Substitutions in an antibody Fv designed against a nuclear transport factor 2 family protein

The target was a nuclear transport factor 2 family protein from Actinomycetes, with the sequence: MTDAELVRRYVDIYNSGDAAALGVFYAADVVLVDPMSPEPMKGREAVLATASAFRRAFPDMLWTLTGDPVVGSGAIAWELHATGTMTGPMPGPDGEILATGKPFAVDMAIFWTLGTGDLIVEECAYFDSTGMLAQLGLMG

The starting Fv, with its heavy (H:) and light (L:) chains each numbered sequentially, was: VH: QVQLQQSGPELVKPGASVKISCKASGYTYLFNYANWVKQRPGQGLEWIGRINLLNDEINYSEKFKGKATLTADKSSSTAYMHLSSLTSVDSAVYFCARLFLQPFSRDFTIYWGQGTSVTVSS VL: DILLTQSPAILSVSPGERVSLSCRASQSIDNYLHWYQQRTNGSPRPLIKYASTLASGIPSRFSGSGSGTDFTLNINSVESEDIADYFCQQNHNKIYTFGAGTKLELK

Predicted starting complex, target first:
């Protein structure tokens, strides 16, 4: 499977809404970094739980590729446009935070480092998290 | 680091009202909750209520409905608690506990204010 | 409201002893159970988040365990600075409650 096919396959599964199925792409000890988390997220189980939480909050979330991936030895960089509507709740420290009913649209860049068996061992995501939260009505 | 400053001690007569403040400074997260907690001398901690400064959602302990009113000023990151119709059982230290959240995560950091003493004397 | 029952109410120990403090919830709260330390005339200090996660800056002699209804705070080797009141607190459903506390004393 080419690196471009890997990205397309990932996006297709992501858009299917089956967050658990994304597990086939990740190493067990994967590390994920994004602007929403000041500390790296560690482990496939944690990454899948986060993906599941996003799908629950945004049942209509859609990722659309916005260009060809840039590939290198053991690395893939790719861009996408993400949209969704917060019609479900999200997890909070004292129970669920209620759906706002508001939509978001954000552009993202994702950098993958591949390890043994072309499994993702590191994922770094870059996007305007403050803009996303403002669109969702989560900044007041 | 986030620092919390609560308003100073209050000495009041029975039947009066007070308004206590809790200001956060340093760094302000988008998601923050302000909890208020009562502690009488030598007693345990009693939760009064919580206000979500992001969306103004408020939850009260049933015991304190009608006694406490929570408000906030988002621009100054200041939470307020108004206590009404004070009696001797309201004499206590009142703590502000601020929870700061990561978006889309259950993880939080909690900071406690220094406490505000309210004394109701006859 | 979800009742949290802490035991013992008072625990007297010698330095270096291992201690366990109990907190029992009247219904399942999953892991939404947090532990705080309060020294005389001080503000509460976070110790443990979500039953078992050490709060920032807390010595490793502290640990927490449990889920559902039964929770335990452990201090592996008590030090004189650990003399304080210890409270459990739950926030499973946006209505918070505290246990009555355990007073830890040195013999």
């Amino acid at each position: 499977m080419t690196d471009a096919e890997l990205v397309r396959r990932y996006v297709d599964i992501y858009n299917s809404g089956d967050a658990a199925a994304l597990g086939v792409f990740y190493a067990a000890d994967v590390v994920l970094v994004d602007p929403m988390s000041p500390e790296p997220m560690k482990g496939r189980e944690a990454v899948l739980a986060t993906a599941s939480a996003f799908r629950r909050a945004f049942p209509d979330m859609l990722w659309t590729l916005t260009g060809d991936p840039v590939v290198g030895s053991g690395a893939i960089a790719w861009e996408l446009h993400a949209t969704g509507t917060m019609t479900g709740p999200m997890p909070g420290p004292d129970g669920e935070i209620l759906a706002t009913g508001k939509p978001f649209a954000v552009d993202m860049a994702i950098f993958w480092t591949l390890g043994t068996g072309d499994l993702i061992v590191e994922e770094c995501a870059y996007f305007d998290s403050t803009g996303m939260l403002a669109q969702l009505g989560l900044m007041g | 680091q986030v620092q919390l400053q609560q308003s100073g001690p209050e000495l009041v007569k029975p039947g009066a009202s007070v308004k206590i403040s809790c200001k956060a400074s340093g760094y302000t997260y988008l998601f923050n909750y302000a909890n208020w907690v009562k502690q009488r001398p030598g007693q345990g901690l009693e939760w009064i209520g919580r206000i979500n400064l992001l969306n103004d959602e408020i939850n009260y302990s049933e015991k304190f409905k009608g006694k406490a009113t929570l408000t906030a000023d988002k621009s100054s990151s200041t939470a307020y608690m108004h206590l009404s119709s004070l009696t001797s059982v309201d004499s206590a230290v009142y703590f502000c506990a601020r929870l700061f959240l990561q978006p889309f995560s259950r993880d939080f950091t909690i900071y406690w204010g220094q406490g505000t003493s309210v004394t109701v004397s006859s | 409201d979800i009742l949290l029952t802490q035991s013992p109410a008072i625990l007297s120990v010698s330095p270096g002893e291992r201690v366990s403090l109990s907190c029992r919830a009247s219904q399942s709260i999953d892991n939404y159970l947090h532990w705080y330390q309060q020294r005389t005339n001080g503000s509460p200090r976070p110790l443990i988040k979500y039953a078992s996660t050490l709060a920032s800056g807390i010595p490793s002699r502290f640990s927490g365990s449990g889920s559902g209804t039964d929770f335990t705070l452990n201090i592996n080797s008590v030090e004189s600075e650990d003399i304080a009141d210890y409270f459990c607190q739950q926030n499973h459903n946006k209505i918070y409650t505290f246990g009555a506390g355990t007073k830890l004393e040195l013999k």

All structures and effects on binding described here were computed by a structure prediction model, and none was measured in a laboratory.

The first round tested H:R106E in CDR-H3, which scored about level with the starting design and was not kept. The arginine had rested against target residues P91 and G92 (target residues carry no prefix), whereas the glutamate reached only P91. Elsewhere, H:Y111 gained a hydrogen bond to E39 and L:N91 lost contact with D94. Tolerance of a charge reversal suggested that a positive charge was not essential here.

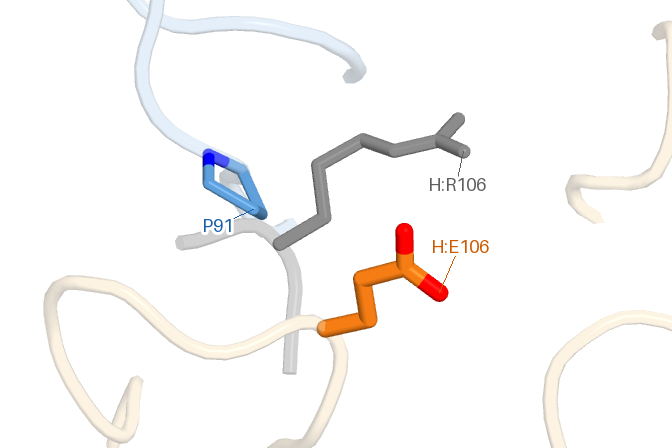
H:R106E beside target P91, with the old binder laid onto the new pose, the old side chain in gray, the new one in orange and the target in blue. Only one of the repeated predictions is pictured each time, with dashes for its possible hydrogen bonds; the discussion ignores those that don't recur across predictions.

In round 2, H:L54F in CDR-H2 was predicted to stabilize the complex. The leucine had lain against L138 and M139, and the phenylalanine kept L138 while exchanging M139 for I97. The larger ring probably suited this hydrophobic surface because it could span two separate stretches of the target chain. This variant became the best design so far.

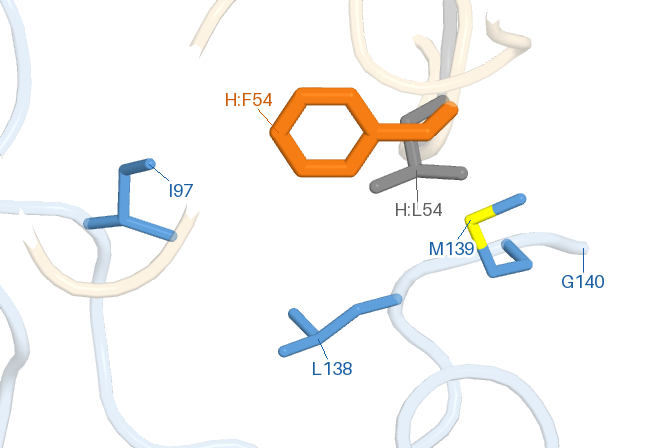
H:L54F with target residues I97, L138, M139 and G140.

Round 3 introduced H:Q102S/H:P103F in CDR-H3, which scored below the best design so far. The serine preserved the glutamine's hydrogen bond to S37. Where the proline had met only L133, the phenylalanine also reached M36, M90 and M132 and formed a main-chain hydrogen bond with M36. However, the pose shifted, separating H:Y33 from D94, H:F54 from I97 and H:F108 from P93. These losses may have outweighed the local gains, and the pair was dropped.

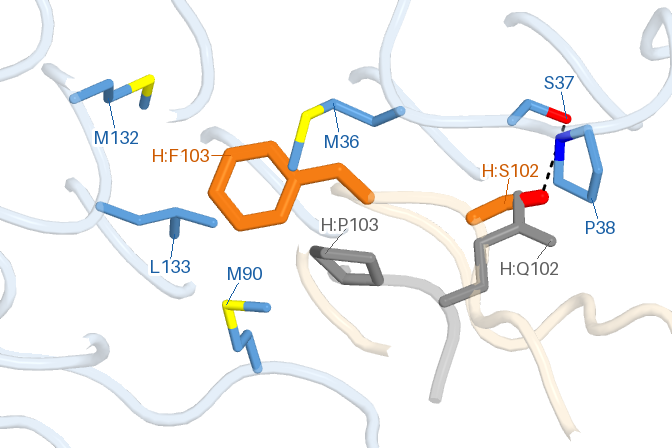
H:Q102S/H:P103F among target residues M36, S37, P38, M90, M132 and L133.

For H:F108Y/L:Y96L, in round 4, the predicted effect was negative. H:F108 in CDR-H3 had contacted P93, and L:Y96 in CDR-L3 had hydrogen-bonded to D94, but neither replacement held a consistent contact. Leucine has no hydroxyl to offer an aspartate, a plausible cost, although the two substitutions were not separated. L:Y50 also lost its hydrogen bond to the P93 backbone, and new CDR-H1 contacts with P35 and P38 apparently did not compensate.

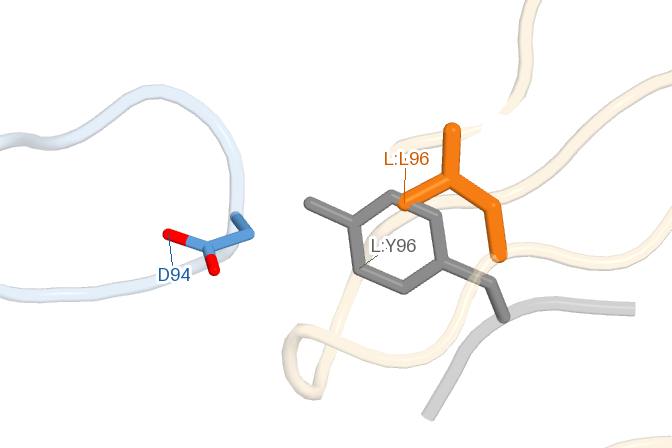
L:Y96L next to target D94.

In round 5, H:R50S/L:Y96F was predicted to destabilize the complex severely. Both original residues had engaged D94, H:R50 from CDR-H2 through a salt bridge and L:Y96 through a hydrogen bond. The variant could not be placed reliably on the target, so its contacts were unknown. Removing the positive charge and the hydroxyl together probably left the D94 carboxylate without adequate partners.

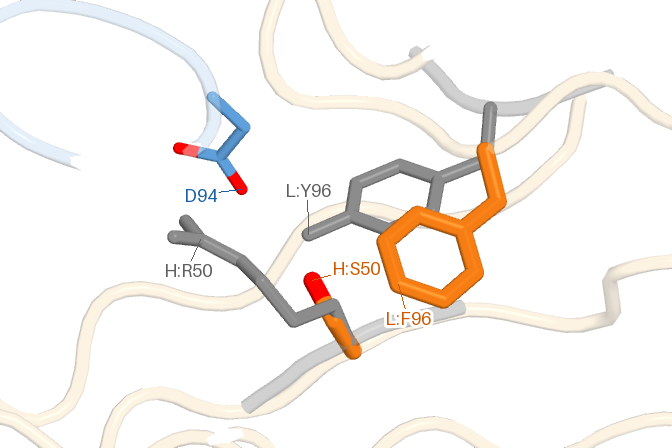
H:R50S/L:Y96F around target D94, with the variant laid onto the earlier design's pose.

Round 6 tested H:Q102S alone, and it was expected to hurt. The glutamine had hydrogen-bonded to S37, whereas the shorter serine only grazed M36 and S37. Farther away, H:Y33 and L:K94 lost their contacts with D94. The reach of glutamine seemed to help seat the Fv, so the serine may also have contributed to the result of round 3.

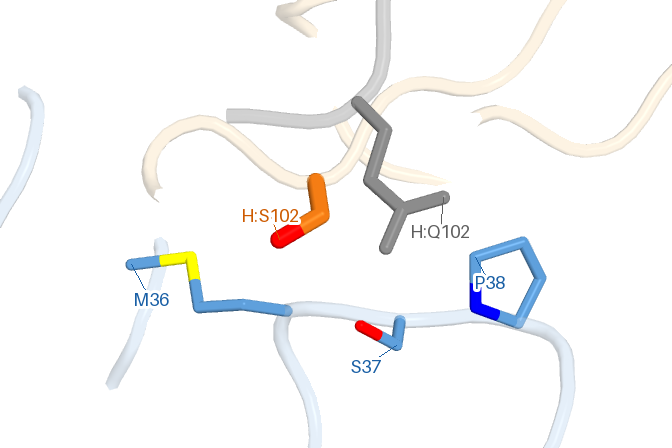
H:Q102S alongside target residues M36, S37 and P38.

With L:Y32F in CDR-L1, the design of round 7 was expected to be a weaker binder. The tyrosine had covered P93 and D94, but the phenylalanine only brushed P93, while H:Y29 and H:L30 picked up contacts with P38 and L133, respectively. Since the two side chains differ only by a hydroxyl, that group probably helped the ring sit against this partly polar loop.

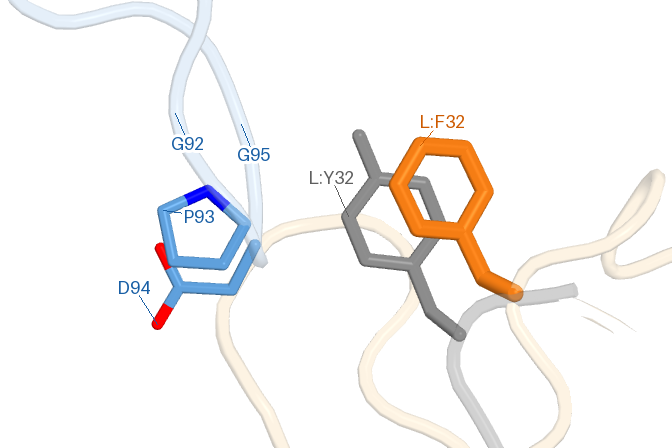
L:Y32F beside target residues G92, P93, D94 and G95.

Round 8 combined H:Q102S/L:N91L and scored below the best design so far. The serine stayed against S37 without the glutamine's hydrogen bond. In CDR-L3, the leucine likewise stayed against D94 but lost the asparagine's hydrogen bond to the P93 backbone, which a hydrocarbon side chain cannot make. Proximity seemed a poor replacement for polar bonding, although the cost of L:N91L itself was not isolated.

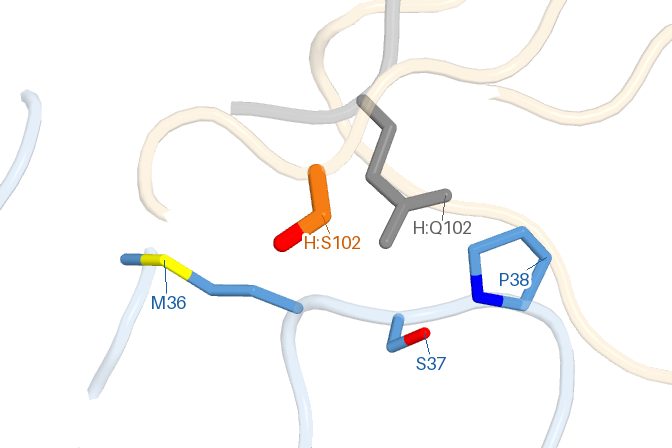
H:Q102S near target residues M36, S37 and P38.

In round 9, the predicted effect of H:D107N in CDR-H3 was negative. The aspartate had made no lasting contact, and the asparagine gained a hydrogen bond to the E39 backbone. Yet the Fv moved, bringing H:Y29 and H:T109 onto P38 while parting H:F31 from L138 and H:Y33 from D94 and breaking the bond between H:Q102 and S37. The rearrangement appeared to cost more than the new bond supplied.

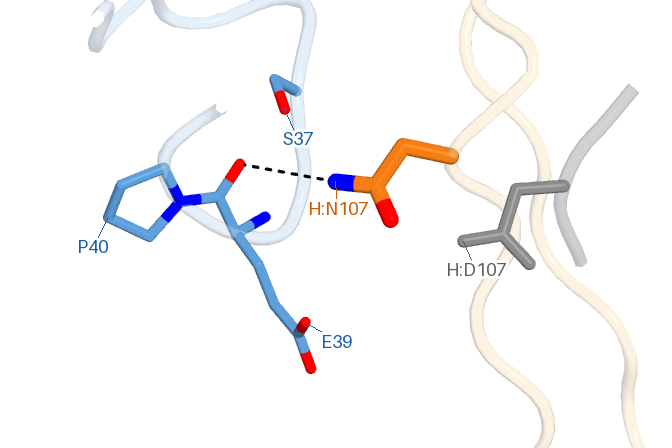
H:D107N with target residues S37, E39 and P40.

H:R106T, in round 10, was predicted to destabilize the complex. The arginine had only skimmed P91, G92 and P93 in this background, and the threonine settled against P91, so the local contacts did not explain the result. Elsewhere, H:F104 lost M36, H:F54 lost I97 and H:Y33 lost D94. A side chain branched close to the backbone may have altered the shape of CDR-H3.

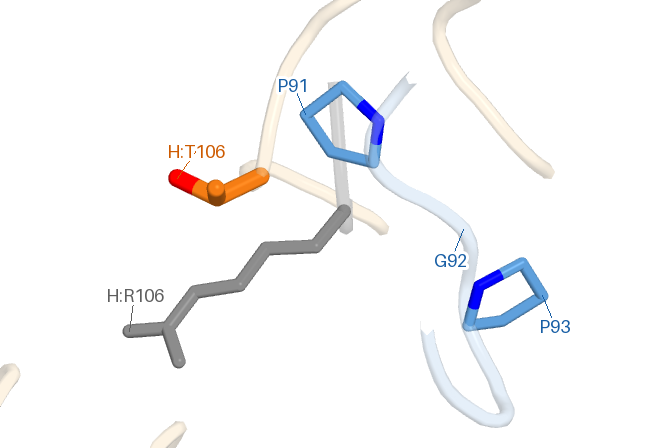
H:R106T facing target residues P91, G92 and P93.

Round 11 tested H:R106V/L:Y96N, which scored far below the best design so far. No dependable arrangement of the complex emerged. Valine, branched like threonine, replaced an arginine at the margin of P91 to P93, and asparagine was probably too short to reproduce the tyrosine's bond to D94. Either could have contributed, though every variant lacking L:Y96 had now scored below its parent.

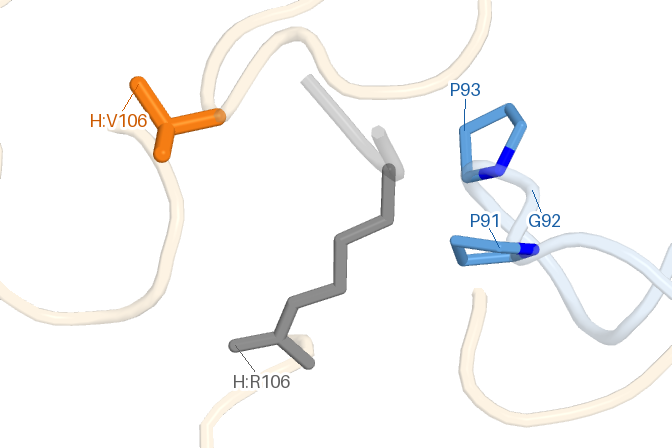
H:R106V near target P91, G92 and P93, with the variant laid onto the earlier design's pose.

In round 12, H:P103F/H:T109K was expected to give a stronger binder. The phenylalanine extended the proline's contact with L133 to M36 and M90 and made a main-chain hydrogen bond with M36, perhaps through the backbone NH that proline lacks. Also in CDR-H3, the lysine formed a salt bridge with E39, where the threonine had made no consistent contact. H:Y29 gained M36 and S37, while H:L30 and H:F31 gave up hydrophobic contacts. The contrast with round 3 could reflect the added lysine, the retained H:Q102 or both. The pair was carried forward with H:L54F.

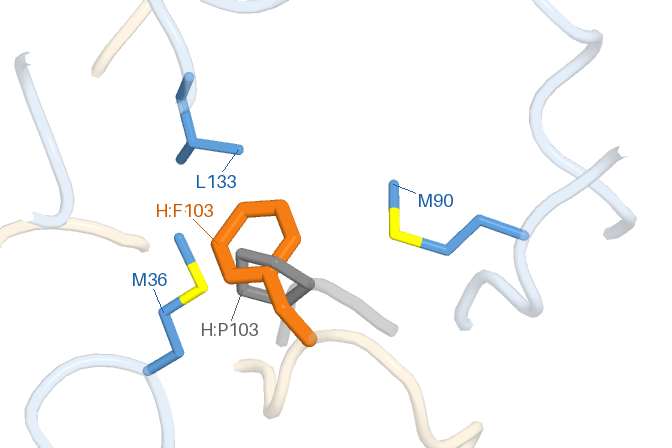
H:P103F among target residues M36, M90 and L133.

For H:F103Y/L:Y32F, in round 13, the predicted effect was strongly negative. H:F103 had sat among M36, M90 and L133, and L:Y32 along P93 to G95, but the variant's placement was too uncertain to assign contacts. The pair added a hydroxyl at a hydrophobic site and removed one at a more polar site. L:Y32F had already been unfavorable alone, so any further penalty from burying the new hydroxyl remained an inference.

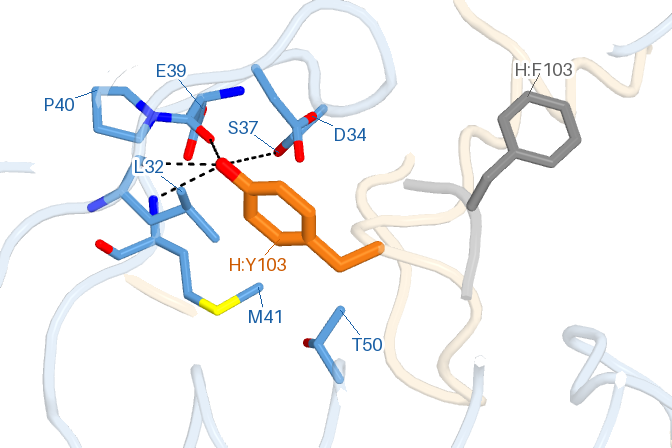
H:F103Y with target residues L32, D34, S37, E39, P40, M41 and T50.

Round 14 altered CDR-H1 with H:Y27W/H:Y29G, which was expected to hurt greatly. H:Y27 had hydrogen-bonded to the backbone of P38, and H:Y29 to those of M36 and S37, with both rings lying against this loop. The variant yielded no trustworthy pose. Glycine removes the side chain and tryptophan changes its bulk and bonding geometry, so together they probably undid this close fit.

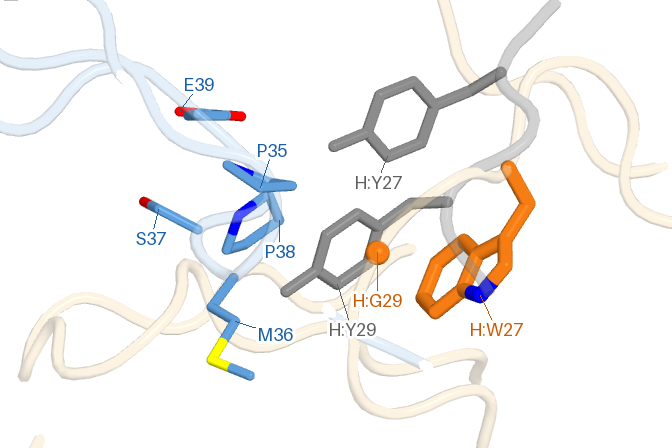
H:Y27W/H:Y29G along target residues P35 to E39, with the variant laid onto the earlier design's pose.

In round 15, H:R106K/H:D107N scored above the best design so far and replaced it. The arginine had leaned on P91, whereas the lysine lay only loosely near P91 to P93. The asparagine just reached E39, where the aspartate had held no contact. H:F104 gained A57, while the hydrogen bonds from H:Q102 to S37 and H:Y111 to E39 disappeared. These contacts offered little explanation. Removing a negative charge near E39 might have helped, but H:D107N had been unfavorable in round 9, so any benefit presumably depended on H:K106 or the remodelled CDR-H3.

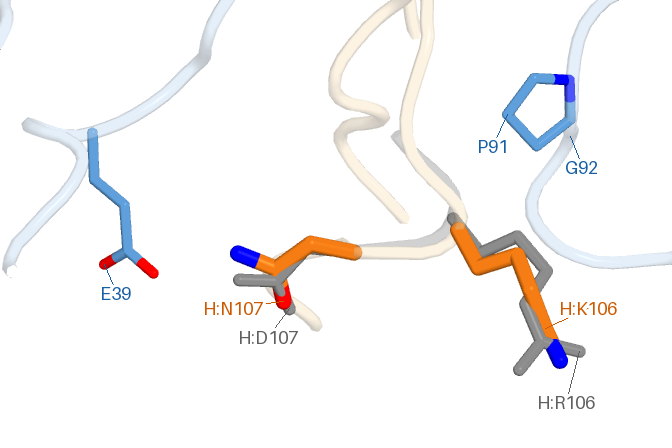
H:R106K/H:D107N with target residues E39, P91 and G92.

Round 16 applied H:Q102S to this new background, where it was predicted to destabilize the complex. The glutamine now lay against S37 and M41 and hydrogen-bonded to T50, whereas the serine bonded to S37 and reached neither of the others. H:F103 exchanged M90 for I97 and L138, and H:Y33 lost P93. Side-chain length again seemed to matter more than simply having a polar group.

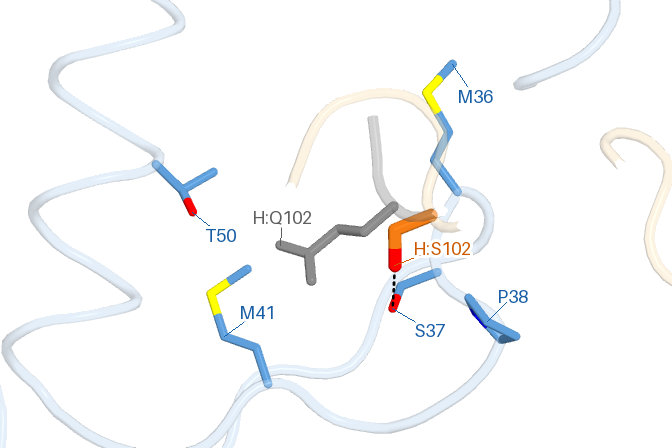
H:Q102S amid target residues M36, S37, P38, M41 and T50.

The design of round 17, carrying H:Q102S/L:H92K, was expected to be a weaker binder and was not kept. The serine retained contact with S37 but lost M41 and T50. In CDR-L3, the histidine had been at the fringe of D94, and the lysine remained peripheral to D94 and G95 without forming a salt bridge. The serine alone could have accounted for the result, leaving the lysine's effect unresolved.

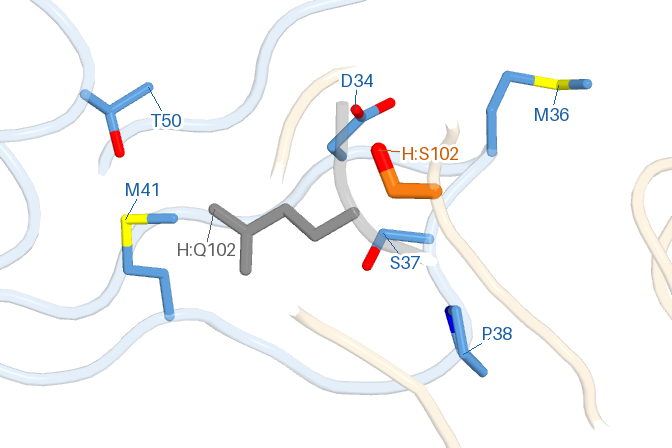
H:Q102S with target residues D34, M36, S37, P38, M41 and T50.

The best design overall, from round 15, carried H:L54F/H:P103F/H:R106K/H:D107N/H:T109K. It scored far above the starting design, and its interface was predicted with moderate confidence. Its sequence was: VH: QVQLQQSGPELVKPGASVKISCKASGYTYLFNYANWVKQRPGQGLEWIGRINLFNDEINYSEKFKGKATLTADKSSSTAYMHLSSLTSVDSAVYFCARLFLQFFSKNFKIYWGQGTSVTVSS VL: DILLTQSPAILSVSPGERVSLSCRASQSIDNYLHWYQQRTNGSPRPLIKYASTLASGIPSRFSGSGSGTDFTLNINSVESEDIADYFCQQNHNKIYTFGAGTKLELK

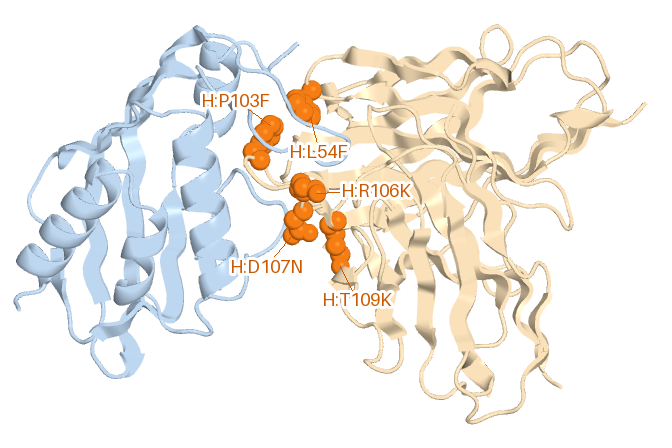
The whole final complex, with the target in pale blue, the binder in pale orange and the side chains that differ from the start as orange spheres.

Taken together, the predictions favored polar partners around the target's P93 and D94. H:R50 supplied a positive charge and L:Y96 a hydroxyl for D94, L:N91 and L:Y50 bonded to the P93 backbone, and L:Y32 lay along the loop. On the hydrophobic surface they favored phenylalanines: H:F103 against M36, M90 and L133, the unchanged H:F104 against a patch including F54, F58 and M132, and H:F54 beside M139. The loop from M36 to M41 was best served by a tyrosine at H:29, a long polar glutamine at H:102 and a lysine at H:109 opposite E39. Of the retained substitutions, only H:L54F was predicted to help on its own, the others having been accepted in pairs.

The predictions argued against shortening H:Q102 to serine or removing the hydroxyl of L:Y32. On evidence from paired substitutions only, they also disfavored stripping D94 of its partners, replacing H:Y27 and H:Y29, or adding a hydroxyl to H:F103. At H:106, long flexible side chains of either charge appeared more acceptable than threonine or valine. A new local contact was not enough in itself, and several variants that gained one still scored lower as contacts elsewhere fell away.